Target, the CRISPR-associated endoribonuclease Cas2 from Clostridiaceae: MIKGIVAYDITNNRYRNRLSKILENYAQRVQYSLFEFELPQDVHNKMLQDIEKLYRSYITYAYNAGNVDELTKSIRIYYMCEGCINKRLIYDYGKGDKKDKFII

Starting nanobody, numbered sequentially along the chain: QVQLQESGGGLVQAGGSLRLSCAASGRTDGIYSMGWFRQAPGTEREFVAAIFWSDGNAYYADSVKGRFTISIDKAKNTVYLQMNSLKPEDTAVYYCAALRLSPSFDASLYWGQGTQVTVSS

All structures and binding effects here are computed rather than measured, and may be mistaken.

In predicted binding, the variant Y32F/S33A/L101M is a large step backward from the starting design. Originally, binder Y32 (CDR1) and L101 (CDR3) rest against target Y55, while S33 hydrogen-bonds to target Y63. Alanine cannot make that bond, but the variant has no reliable modelled pose, so the cause is unresolved. The starting design remains the baseline, the best design so far, on which each new variant is built.

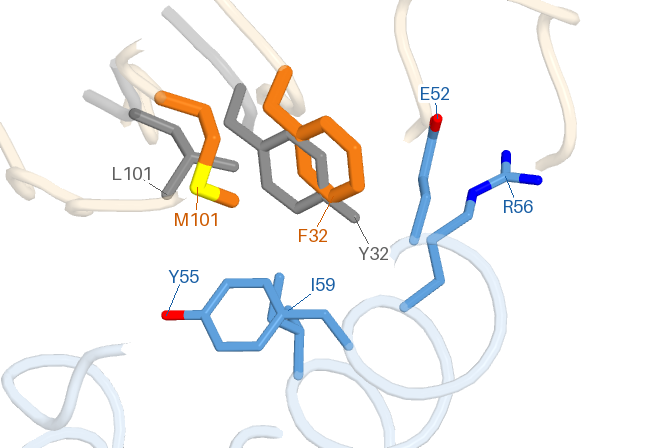
Y32F and L101M near target E52, Y55, R56 and I59, with old side chains gray, new ones orange and target residues blue. Throughout, dashed lines are the polar contacts of just the one model drawn; the description keeps to bonds found in a majority of the models.

The Y32F/N57Y variant is predicted to associate less readily than the baseline. Without its hydroxyl, the ring at binder position 32 reaches target E52, R56 and I59 as well as Y55, while position 57 (CDR2) only grazes target R56 before and after. However, binder S33 stops packing against target Y63, and binder F52 against target I59, which may outweigh the new contacts.

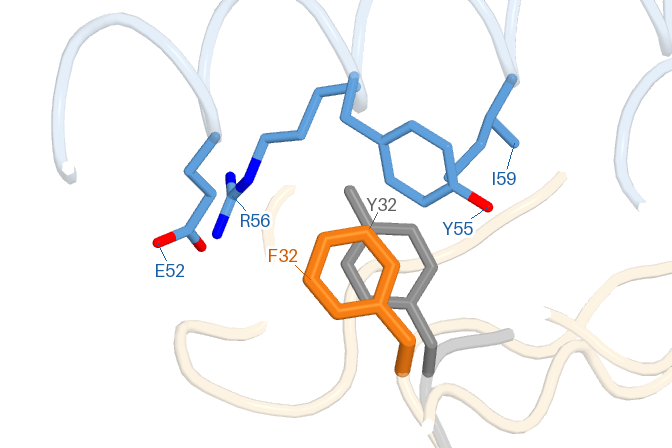
Y32F beside target E52, Y55, R56 and I59.

In the model, A107P appears to boost binding. This CDR3 alanine only brushes target Y55 and L71 through S74, whereas proline settles against T72, K73 and S74, where a helix gives way to a strand. Its ring adds nonpolar surface and may also stiffen the loop in a suitable shape. This variant becomes the baseline.

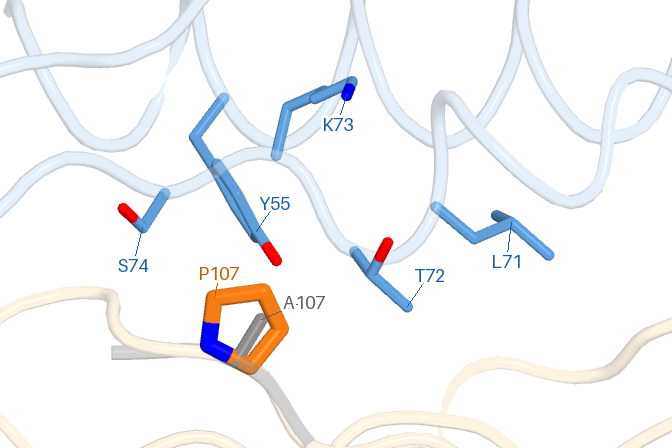
A107P with target Y55, L71, T72, K73 and S74.

All told, the S102A/P103F/P107A variant is expected to bind the target more strongly. Binder position 102 makes no lasting contact either way, but F103 reaches target Y79, where proline had no stable partner. The restored A107 trades proline's packing for a backbone hydrogen bond to target S74, and binder F105 loses target I77. The new aromatic contact plausibly helps, although it is not tested alone. All three swaps enter the baseline.

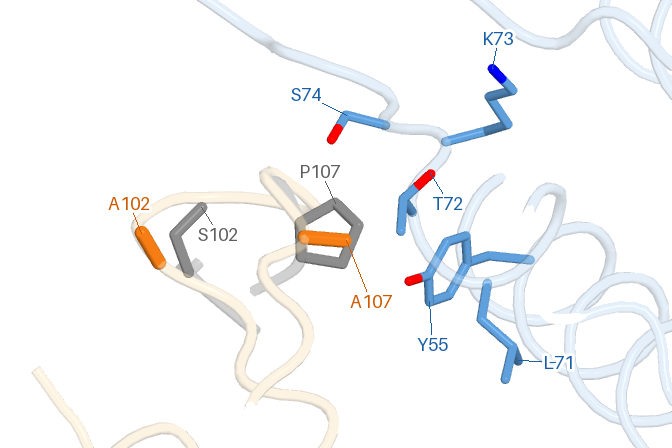
P107A and S102A, shown with target Y55, L71, T72, K73 and S74.

With F52Y and A107P, the modelled association is stronger than in the baseline. Binder F52 (CDR2) lies against target R56, I59, T60 and Y63. Tyrosine keeps R56 and I59 and hydrogen-bonds to T60, including its backbone, so a hydroxyl seems well suited to this polar spot on the helix. P107 regains its packing on target T72 through S74, while binder L99 picks up target L71 and binder S104 picks up target R76. Either swap may contribute, and both are carried forward.

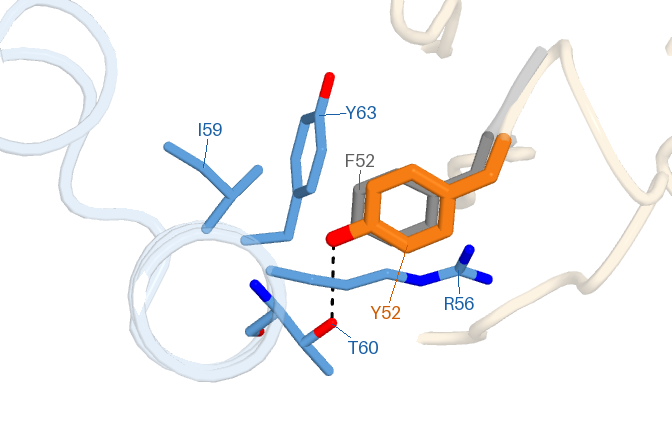
F52Y against target R56, I59, T60 and Y63.

If we introduce L101Y, F105Y and D106L, the prediction is much looser binding. In the baseline, binder L101 touches target Y55, F105 nestles among target I51, E52, Y55 and I75, and D106 forms a salt bridge with target R76. Leucine cannot pair with that charge, and a hydroxyl at 105 may fit poorly among the isoleucines. No dependable pose emerges to test either idea.

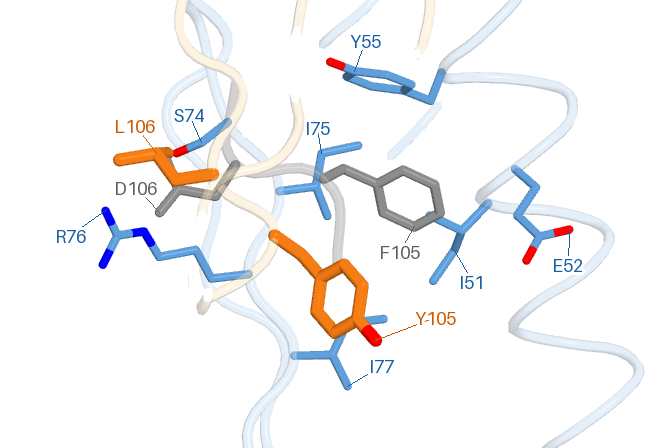
F105Y and D106L laid onto the earlier design's pose, with target I51, E52, Y55, S74, I75, R76 and I77.

For computed binding, F105I is a step backward. Isoleucine preserves the backbone-to-backbone hydrogen bond with target I75 and still contacts Y55 and I75, but it no longer reaches I51 or E52. Hydrophobicity alone thus seems insufficient, and the longer, flat phenyl side chain probably fills this space between helix and strand better.

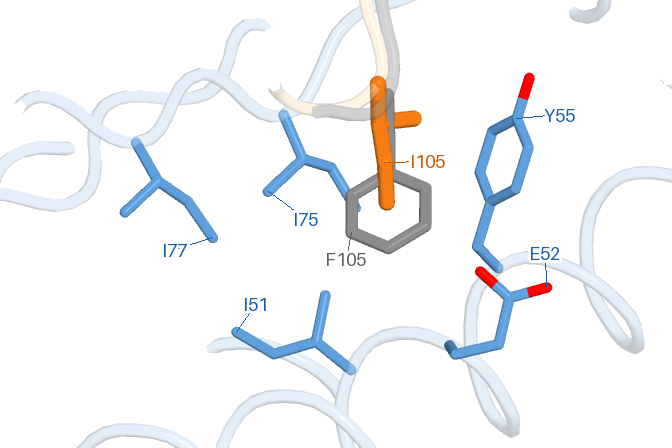
F105I among target I51, E52, Y55, I75 and I77.

The Y52N/F105M variant is predicted to associate far less readily than the baseline. It removes aromatic rings from two sites, binder Y52 at target R56, I59 and T60, and binder F105 beside target I51 and I75. Asparagine is probably too short to stand in for tyrosine, and methionine is more flexible than phenylalanine. The pose is too uncertain to show what either does.

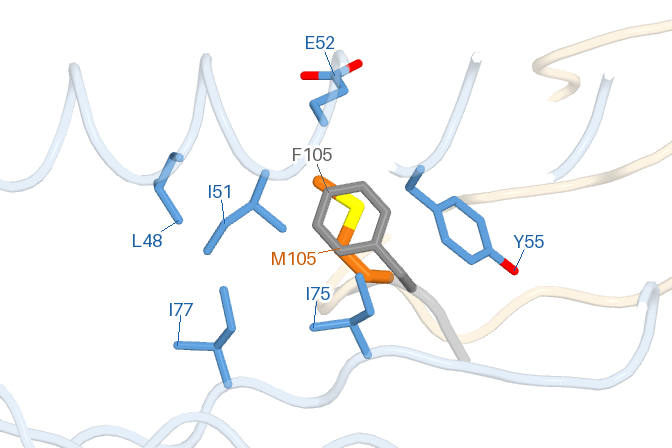
F105M with target L48, I51, E52, Y55, I75 and I77.

By the calculation, F103Q with F105S appears to compromise binding severely. Binder F103, which in the current baseline leans on target Y78, becomes a glutamine that merely skims target R76. S105 gives up all of phenylalanine's packing and the backbone bond to target I75, making a backbone hydrogen bond to R76 instead, and binder S104 loses its hold on target R76 and I77. New hydrogen bonds from binder Y32 to target E52 and binder D106 to target S74 apparently cannot replace the lost nonpolar contact.

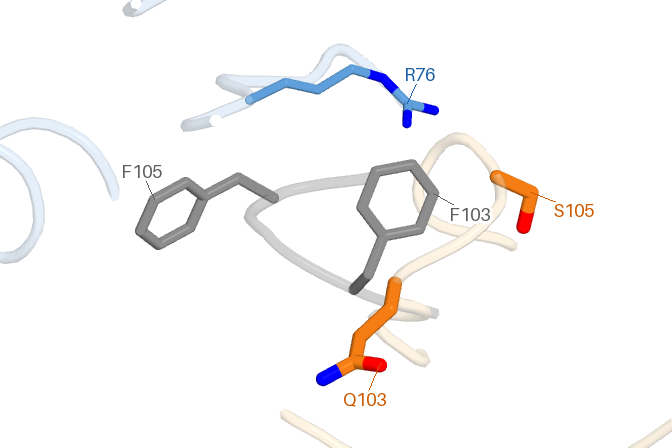
F105S and F103Q near target R76, with the old binder laid onto the new pose.

Overall, the Y32F/A50V/N57L variant is expected to bind more weakly. F32 adds target R56 to the Y55 and I59 contacts that tyrosine makes, V50 (CDR2) meets target Y63 as alanine does, and position 57 stays at the fringe of target R56. Binder L109 loses target T72, but the contacts do not clearly explain the decline. Both variants pairing Y32F with a more hydrophobic residue 57 have now fared worse.

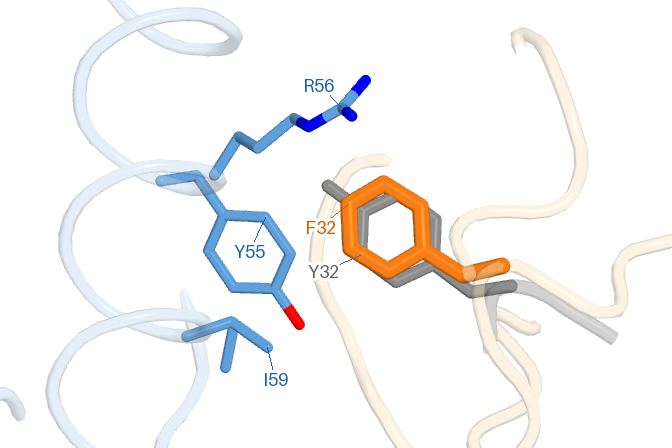
Y32F beside target Y55, R56 and I59.

With D55Q and Y59Q, the predicted association is far weaker than in the baseline. These CDR2 residues normally engage one target helix, binder D55 through a salt bridge to R56 and binder Y59 by resting on T60. Glutamine supplies neither the charge nor the ring. No credible pose is found, and the two effects cannot be separated.

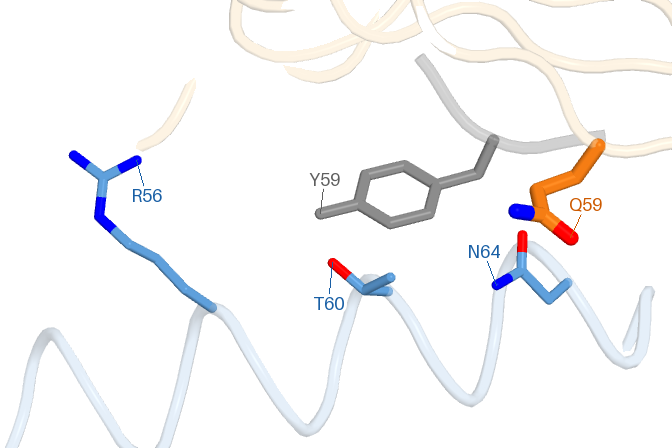
Y59Q near target R56, T60 and N64.

Introducing Y32W and F103L gives much looser binding in the model. Tryptophan retains target Y55 and I59 and adds R56, while leucine fails to keep the contact that binder F103 makes with target Y78. Losing this aromatic pairing is a likely cost, although the bulkier residue 32 may share responsibility.

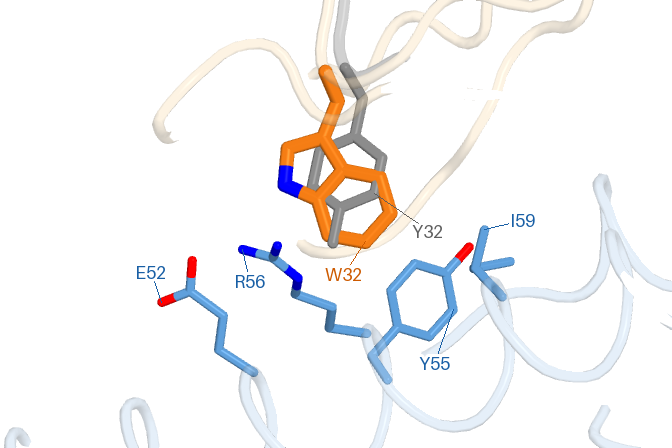
Y32W with target E52, Y55, R56 and I59.

In terms of predicted binding, F105L/P107R is a major setback. L105 leaves the phenylalanine's site, loses the backbone bond to target I75 and only glances off target R76 and Y78. R107 finds no stable partner where proline sat against target T72 through S74, and its positive charge may be unwelcome near target K73 and R76. Binder Y32, F47 and L99 also shed contacts while F37 gains target L71, suggesting a wider shift in the pose.

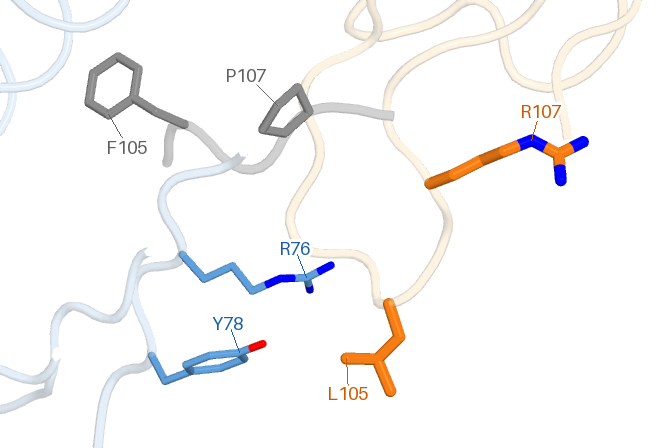
F105L and P107R near target R76 and Y78, with the old binder laid onto the new pose.

The D106G variant is computed to associate far less readily than the baseline. Glycine abolishes the salt bridge to target R76, and neighboring binder S104 loses its packing on target R76 and I77 along with its hydrogen bond to the I77 backbone. A new contact between binder L109 and target V68 does not compensate. The aspartate seems both to pair with the arginine and to hold CDR3 along the strand, though glycine's flexibility could add to the loss.

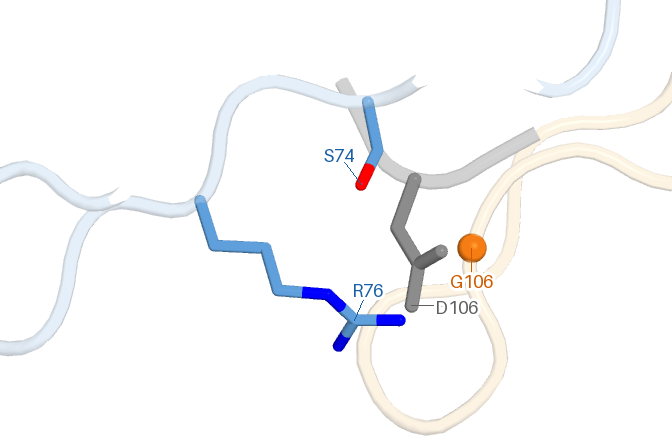
D106G beside target S74 and R76.

According to the model, A50W appears to compromise binding. Tryptophan contacts target Y63 just as alanine does and gains no new partner, while binder L109 slips off target T72, as it does in the variant containing A50V. Binder S33, F37 and F47 already surround Y63, so extra bulk here may nudge the nanobody out of position.

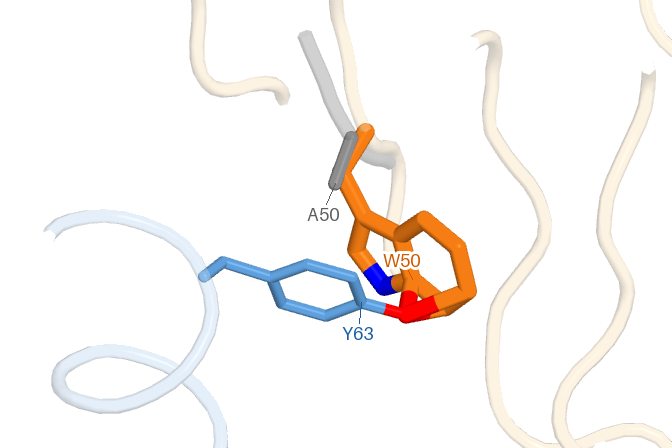
A50W against target Y63.

On balance, the L109E variant is expected to bind far more weakly. The CDR3 leucine rests on target T72, whereas glutamate makes only slight contact with L71 and T72, and binder S104 stops packing on target I77. A carboxylate is probably costly to shield from water on this largely nonpolar stretch.

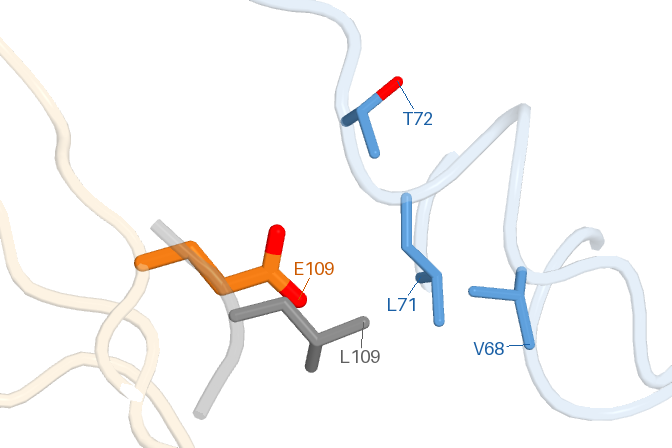
L109E near target V68, L71 and T72.

With Y32W alone, the modelled association is weaker than in the baseline. The larger ring again adds target R56 to Y55 and I59, and binder P107 gains target Y55, but binder S104 loses target R76. Added contact at position 32 therefore need not help. The decline is milder than for Y32W/F103L, which supports a contribution from F103.

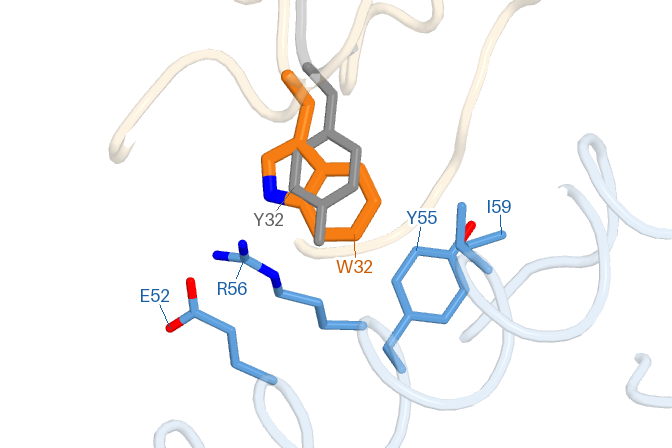
Y32W alongside target E52, Y55, R56 and I59.

The best design carries F52Y, S102A, P103F and A107P. It is predicted to bind far better than the starting nanobody, and its interface is modelled with confidence.

Final sequence: QVQLQESGGGLVQAGGSLRLSCAASGRTDGIYSMGWFRQAPGTEREFVAAIYWSDGNAYYADSVKGRFTISIDKAKNTVYLQMNSLKPEDTAVYYCAALRLAFSFDPSLYWGQGTQVTVSS

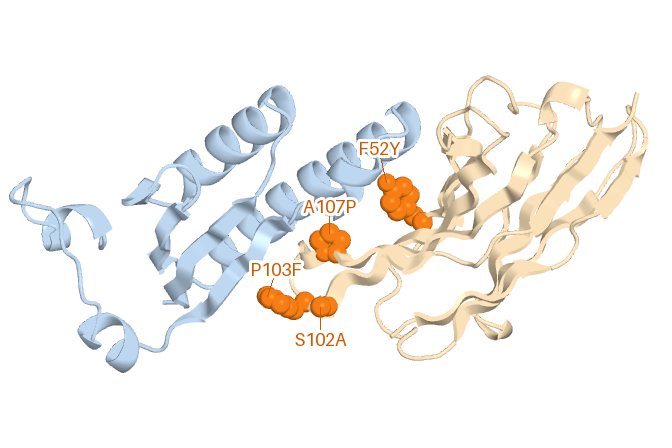
The final complex, with the target pale blue, the binder pale orange and side chains that differ from the start as orange spheres.

The predictions favor a CDR3 that follows the target strand from S74 to Y78. They favor phenylalanine at binder position 105, seated among target I51, E52, Y55 and I75 and backbone-bonded to I75, and aspartate at 106, paired with target R76. Around these, the preferred binder residues are an aromatic at 103 for target Y78, proline at 107 for target T72 through S74, and a nonpolar leucine at 109 for target T72.

Along the target helix, the predictions favor tyrosine at binder position 52, hydrogen-bonded to target T60, and a small residue at 50, facing target Y63. The best design also keeps binder Y32 on target Y55 and I59, binder S33 bonded to target Y63, and binder D55 paired with target R56, although the S33 and D55 swaps are tested only in combinations. Its framework residues F37, F47 and W111 cover the patch around target Y63 and V68.

The changes to avoid, on these predictions, are smaller or nonaromatic side chains at 105, loss of the acid at 106, a negative charge at 109, and tryptophan at 32 or 50.